# Side-chain requirements of a minibinder against a Fulvivirga response regulator

The starting design is a 68-residue minibinder that rests two helices and a short tail against a putative two-component response regulator from Fulvivirga.

Target sequence: MKRKKLLIIHKDDSTRREMHNILSHFDFDLVYADDALHGLYAAKSASPDLIISEVNVAILNGLEMCQMIRNDKEIRGIPMILLHNELDLEYIRKAKLIEVNAFLIKPYLDNSLIYAIKSALHEDDLHINKNRRPLRYEDCKVPVLSKVQYA

Starting design: SVEELEKEIMEQVEVLKKEHEEKVKRVREKFGGKGDSEAYKEALREVSRHFPYVQQILVYQLFSLPNQ

Co-folded model of the target and the binder:
């Protein structure tokens, strides 16, 4: 059975670590990029099954990068999930026009991310990493609000 | 219209945000605002599960509306 390859495009190390901690429980091949240009290169060279990107990434914003992906006939079909730290209706509208598959607002629950991934991959269940135990409720990372910033 | 539905959903998001802020305020008042105790942190975690869940449902609703 072929492992699904996920390309994660992030700006800072905290998002990378969060993604790794959540997604390592599943049998994925994880590829990381730390800006939009590395992300575009990886989308073409690694042929991922799914792209997960922050909107706020270096070089280009994630919406511009997604538009470039949709304009490239080799990679336009790759499903994409965007992450952002605030709900912005204009970004939602742009993501819909670009045909992004899901949009998640931080902080999000682990199962919201997993649901979006299953939906984008058309998978009813994800394959578990045999070297990790399944996620349990106690393992879900809900941020402690003393560190969450609200506007 | 789609724009009216978007407005209604964004208004629901604002109500949700205010309700969440009130719940957090009540937790802080219960512990006197002195907070790094494990009990305080646990209370905040409980309150904070609801807001992200419902917000994401509302984001899904926005995302499901047709483009106009």
């Amino acid at each position: 059975m072929k492992r699904k390859k996920l390309l994660i495009i992030h700006k800072d190390d905290s998002t990378r670590r969060e993604m790794h901690n959540i997604l390592s429980h599943f049998d994925f091949d994880l590829v990381y990029a730390d800006d939009a240009l590395h992300g575009l290169y990886a989308a073409k060279s690694a042929s991922p099954d799914l792209i997960i990107s922050e909107v706020n990434v270096a070089i280009l914003n994630g919406l511009e990068m997604c538009q470039m992906i949709r304009n490239d006939k080799e990679i336009r079909g790759i499903p994409m999930i965007l992450l952002h730290n605030e709900l912005d209706l204009e970004y939602i509208r742009k993501a819909k026009l670009i045909e992004v598959n899901a949009f998640l607002i931080k902080p999000y629950l682990d199962n919201s991310l997993i649901y979006a991934i299953k939906s984008a991959l058309h998978e009813d269940d994800l394959h578990i990493n045999k070297n990790r135990r399944p996620l349990r409720y106690e393992d879900c990372k809900v941020p402690v609000l003393s560190k969450v910033q609200y506007a | 219209s789609v724009e009216e539905l978007e407005k209604e959903i964004m208004e629901q998001v604002e109500v949700l945000k205010k309700e969440h802020e009130e719940k957090v305020k009540r937790v802080r008042e219960k512990f006197g605002g002195k907070g790094d105790s494990e009990a305080y942190k646990e209370a905040l975690r409980e309150v904070s599960r609801h807001f992200p869940y419902v917000q994401q449902i509302l984001v899904y609703q926005l995302f499901s509306l047709p483009n106009q």

All structures and effects on binding described here are computed rather than measured.

On binder helix 1, E6, M10 and V13 cover target L87 and L89, and E6 forms a salt bridge with target R93. Helix 2 begins its contacts with R45, R49, P52 and Y53, which face target L109, Y137, V142 and V144. Binder Q55, Q56 and V59 then follow the target strand from F103 to I105. Binder F63 sits between that strand and the target helix bearing K96, which binder L62 and the tail also reach.

Each variant is made from, and compared with, the best design so far, called the reference.

## 1. E6D, K41N and L65V

Together, E6D, K41N and L65V are predicted to be strongly affinity-reducing. In the reference, binder E6 touches target L89 and pairs with R93, the backbone of binder L65 hydrogen-bonds to target K96, and binder K41 has no persistent partner. The variant cannot be placed reliably on the target. A shorter aspartate may fail to reach the arginine, but the three effects cannot be separated.

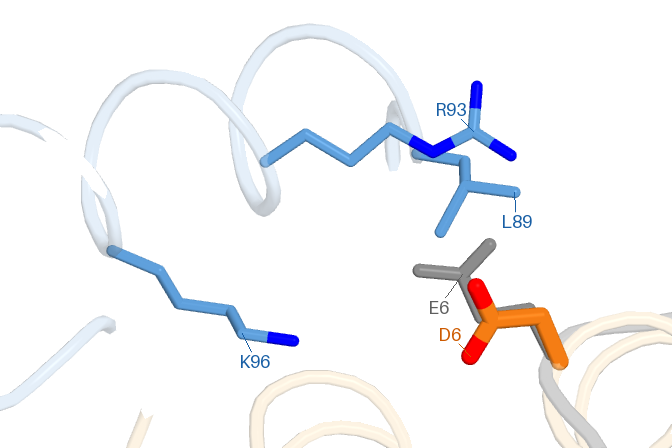
E6D laid onto the reference pose, with the old side chain gray, the new one orange and target L89, R93 and K96 blue. The close-ups each come from a single predicted structure, whose polar contacts are dashed; some don't hold up in repeat predictions, and the text doesn't count them.

## 2. H20Y, Y53A and L62D

As far as predicted binding goes, the combination of H20Y, Y53A and L62D is highly detrimental. Beforehand, binder H20 grazes target L145, Y53 lies against target L109, and L62 contacts target L87 and, through its backbone, K96. No dependable pose emerges afterwards. Removing an aromatic ring and putting a charge beside a nonpolar surface are both plausible causes.

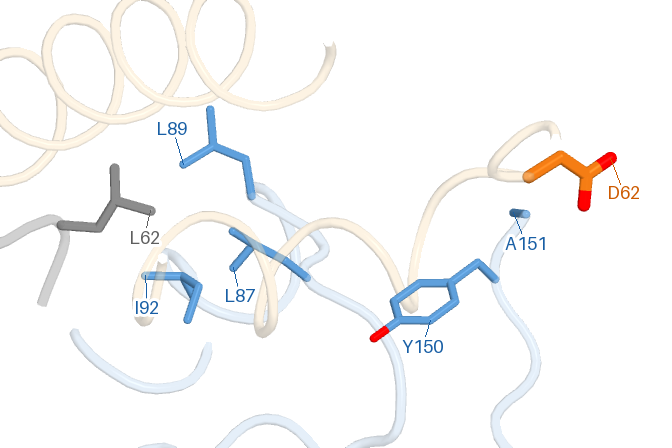
L62D laid onto the reference pose, near target L87, L89 and I92.

## 3. N67V

Compared with the reference, N67V is computed to bind about equally well. Valine rests against target K96 and L97 just as asparagine does, suggesting that this tail position has no need of an amide. The replacement is not retained.

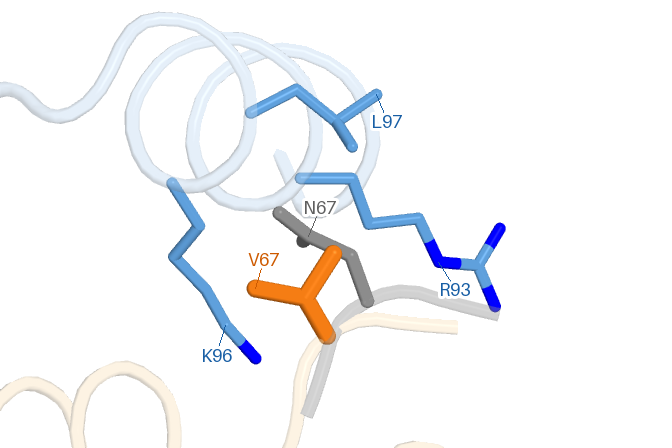
N67V beside target R93, K96 and L97.

## 4. K41R

The main point about K41R is that it leaves the predicted interaction essentially alone. Neither lysine nor arginine keeps a contact with the target, and the positive charge is conserved. The reference stays as it is.

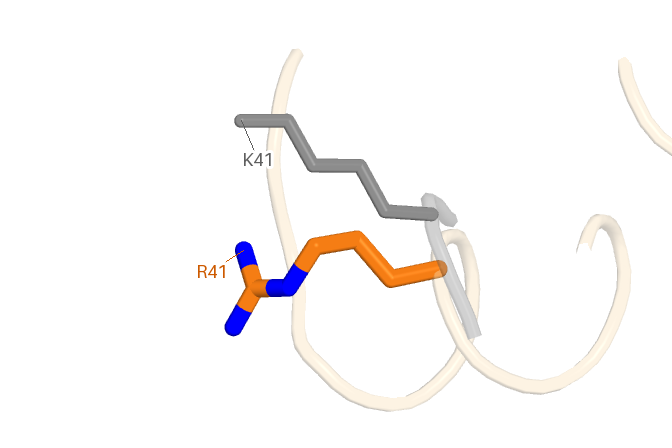
K41R, with the old binder laid onto the new pose and no target residue close enough to draw.

## 5. Q55V

Predicted binding strength for Q55V is lower than for the reference. Both side chains lie against target I105, so the contacts do not explain the loss. Valine is shorter, lacks a polar tip and is less suited to a helix, any of which might contribute.

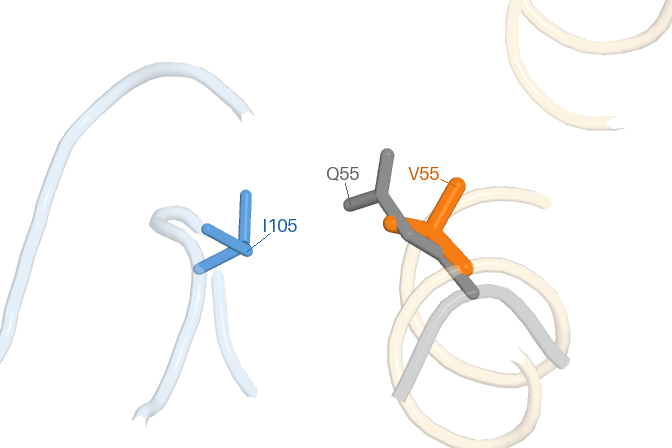
Q55V against target I105.

## 6. S48D

S48D is classed as affinity-neutral in the prediction and is not kept. The serine only brushes target P143 and L145, and the aspartate finds no lasting partner. Elsewhere, binder V59 gains target I105, and binder L62 trades target L87 for I92, with no evident net effect.

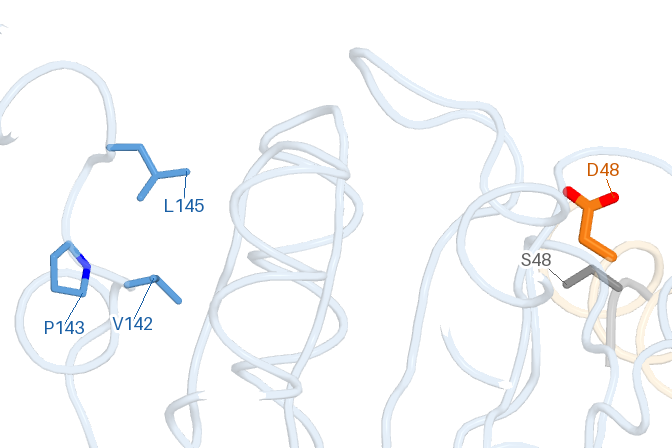
S48D near target V142, P143 and L145.

## 7. F51M

For modelled binding to the target, F51M is detrimental. Neither residue holds a contact with the target, yet the binder shifts, bringing its V59 against target I92 and I105 and its L62 against I92. These added contacts do not account for the decline. The phenylalanine may act indirectly, by supporting the binder's own shape.

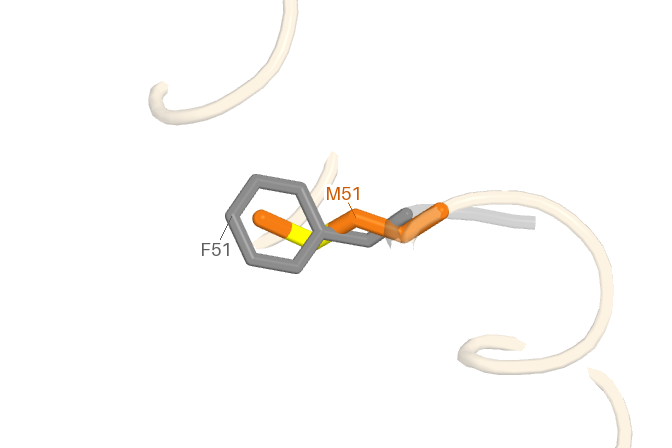
F51M, with the old binder laid onto the new pose and no target residue within drawing range.

## 8. F63L

Set against the reference, F63L is predicted to bind better, and it is carried forward. Phenylalanine contacts target I92, A95, K96, V100, A102 and F103, and leucine keeps all but V100 and F103. Target K96 also gains a salt bridge with binder E6, while losing its hydrogen bond to the binder's L62 backbone and its contact with N67.

A smaller aliphatic group may fit more comfortably between the target's helix and strand, or the new ion pair may supply the gain. Touching more residues is not necessarily an advantage.

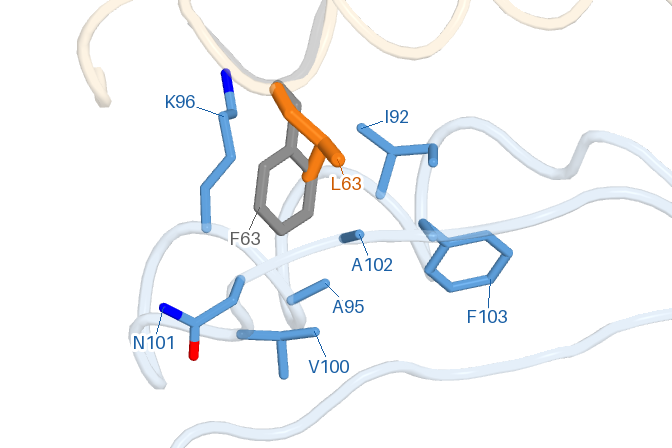
F63L among target I92, A95, K96, V100, A102 and F103.

## 9. Q55R

What matters about Q55R is that it strengthens the predicted interaction, so it joins F63L in the reference. Glutamine simply leans on target I105. Arginine preserves that contact and adds hydrogen bonds to the backbone of target I105 and P107.

Its long side chain ends in a guanidinium group, a good donor to exposed carbonyl oxygens. A benefit from reach and hydrogen bonding would also fit the poorer result with valine.

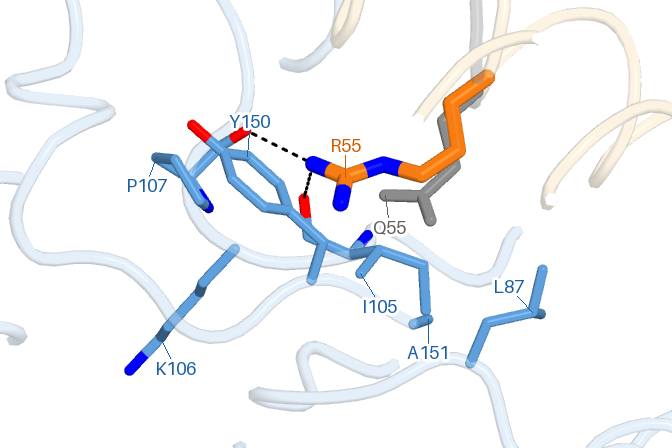
Q55R alongside target I105, K106 and P107.

## 10. E46Q, Q56M and L63K

With E46Q, Q56M and L63K, expected binding strength is far below that of the reference. Binder E46 has no regular target partner, but Q56 hydrogen-bonds to the backbone of target F103 and touches L104, while binder L63 occupies the nonpolar site around target A102. The variant's placement is uncertain. Methionine cannot reproduce the amide's hydrogen bonding, and lysine is costly to bury, although neither replacement is tested alone.

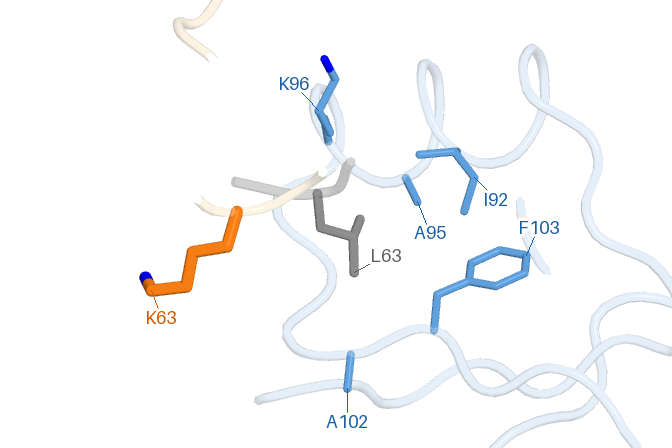
L63K laid onto the reference pose, among target I92, A95, K96, A102 and F103.

## 11. V13L

The prediction marks V13L as strongly affinity-reducing. Leucine touches target L87 as valine does, but the surrounding packing changes. Binder E6, V59 and Y60 lose target L89, L87 and A102, respectively, while binder M10 gains target L89 and binder L62 gains target I92. Space near target L87 may be so limited that a modestly larger side chain disturbs its neighbours.

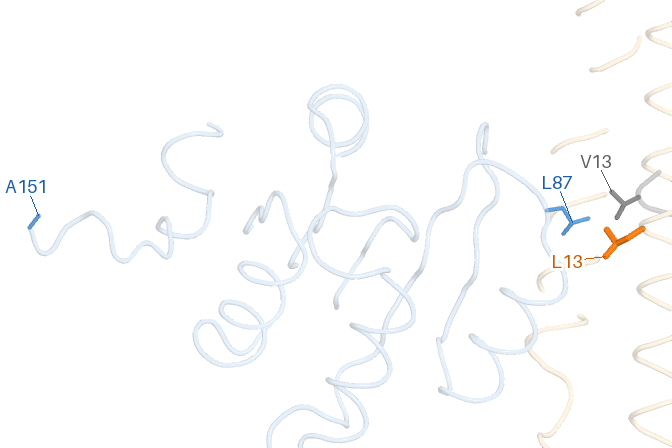
V13L next to target L87 and A151.

## 12. E6K, S48R and V59L

In terms of computed binding, E6K, S48R and V59L together are severely detrimental. In the reference, binder E6 pairs with target R93 and K96, S48 meets target L145, and V59 sits on target L87 and F103. The variant yields no trustworthy pose. Lysine at position 6 would turn attraction into repulsion, but crowding by either of the other replacements could also be responsible.

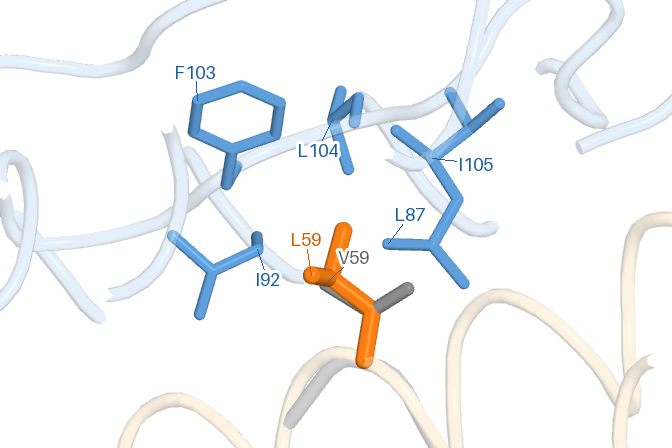
V59L laid onto the reference pose, near target L87, I92, F103 and I105.

## 13. Q12K, A39E and P52Y

Relative to the reference, the variant with Q12K, A39E and P52Y is predicted to bind better, and all three are carried forward. Binder positions 12 and 39 have no stable target contact before or after. At position 52, proline touches only target L109, whereas tyrosine also covers P107, V142 and P143 and hydrogen-bonds to the P143 backbone. Binder M10, L44 and R49 gain target L89, V144 and L109, respectively.

The tyrosine bridges two target loops, and removing proline may also steady the helix. It is a plausible source of the gain, though this variant does not isolate it.

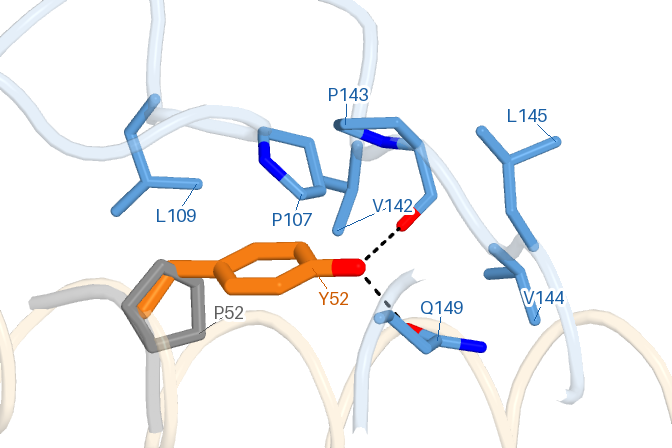
P52Y among target P107, L109, V142 and P143.

## 14. R49D

R49D leaves the modelled interaction about as strong as before and is not adopted. Arginine contacts target L109 and V142 and hydrogen-bonds to Y137, while aspartate retains only L109. The pose moves, placing binder R45 near the similarly charged target K141, and binder H20, L44 and R45 lose target Y150, V144 and V142, respectively. The contacts do not explain why these changes cost so little.

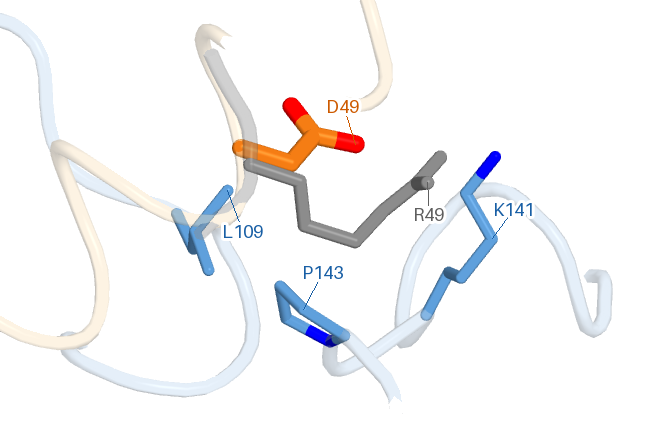
R49D near target L109, K141 and P143, with the old binder laid onto the new pose.

## 15. R49D, H50F and V54H

Predicted binding strength with R49D, H50F and V54H seems level with the reference, which is retained. Binder D49 again keeps only target L109, and the pose moves with the same losses and like-charge approach seen for R49D alone. Binder Y53 now reaches target P143 and L145. Binder positions 50 and 54 make no sustained target contact in either form, consistent with their replacements adding little.

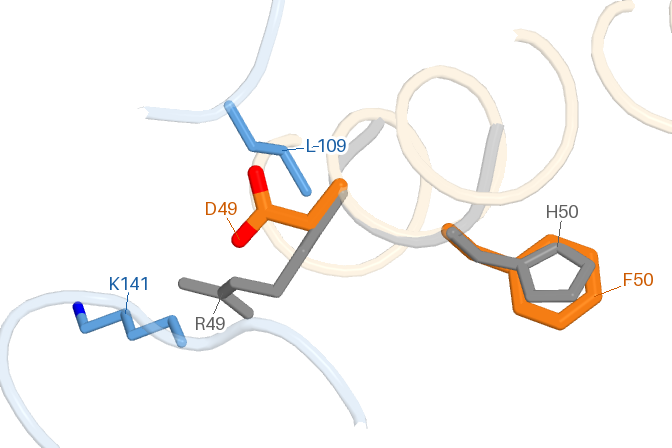
R49D and H50F with target L109 and K141, the old binder laid onto the new pose.

## 16. Y52D

Y52D is computed to be affinity-reducing, so tyrosine stays. Aspartate scarcely reaches target P107 and gives up the contacts with L109, V142 and P143, including the hydrogen bond. As the pose shifts, binder H20, L44 and R45 lose target Y150, V144 and V142, while binder V59 gains target I92. Because binder K12 and E39 remain, this supports a contribution from the tyrosine itself, and suggests that removing proline is not the whole explanation.

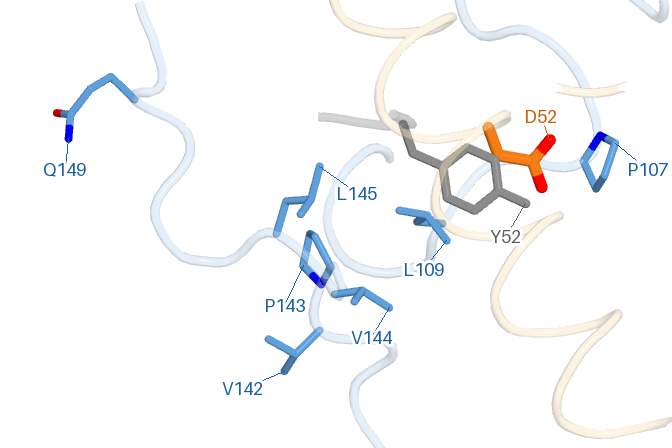
Y52D facing target P107, L109, V142 and P143.

## The final design and what the target favors

The best design overall is variant 13, which carries Q12K, A39E, P52Y, Q55R and F63L. It is predicted to bind far better than the starting design, and its interface is modelled with confidence.

Final design: SVEELEKEIMEKVEVLKKEHEEKVKRVREKFGGKGDSEEYKEALREVSRHFYYVRQILVYQLLSLPNQ

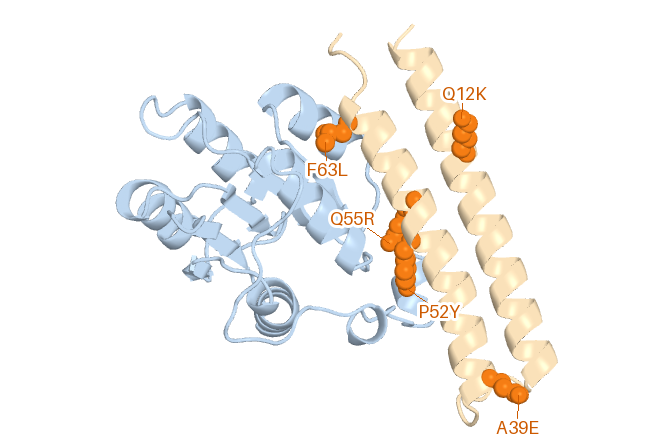
The final complex, with the target pale blue, the binder pale orange and side chains that differ from the start as orange spheres.

The predictions favor an interface carried by binder helix 2, combining nonpolar packing with hydrogen bonds to the target backbone. They prefer tyrosine at position 52 to span the target's P107 and P143 loops, a long donor such as arginine at 55, and leucine over phenylalanine at 63. They also favor keeping the binder's compact V13 and its F51, although the latter has no steady target partner.

The binder's acidic E6, polar Q56 and nonpolar Y53, V59 and L62 appear worth preserving, but that evidence comes only from combined replacements. Binder positions 41, 48, 49 and 67 tolerate the single replacements tried. The predictions argue against extra bulk at 13, aspartate at 52 and valine at 55, and more tentatively against a positive charge at 6 or charged side chains at 62 and 63.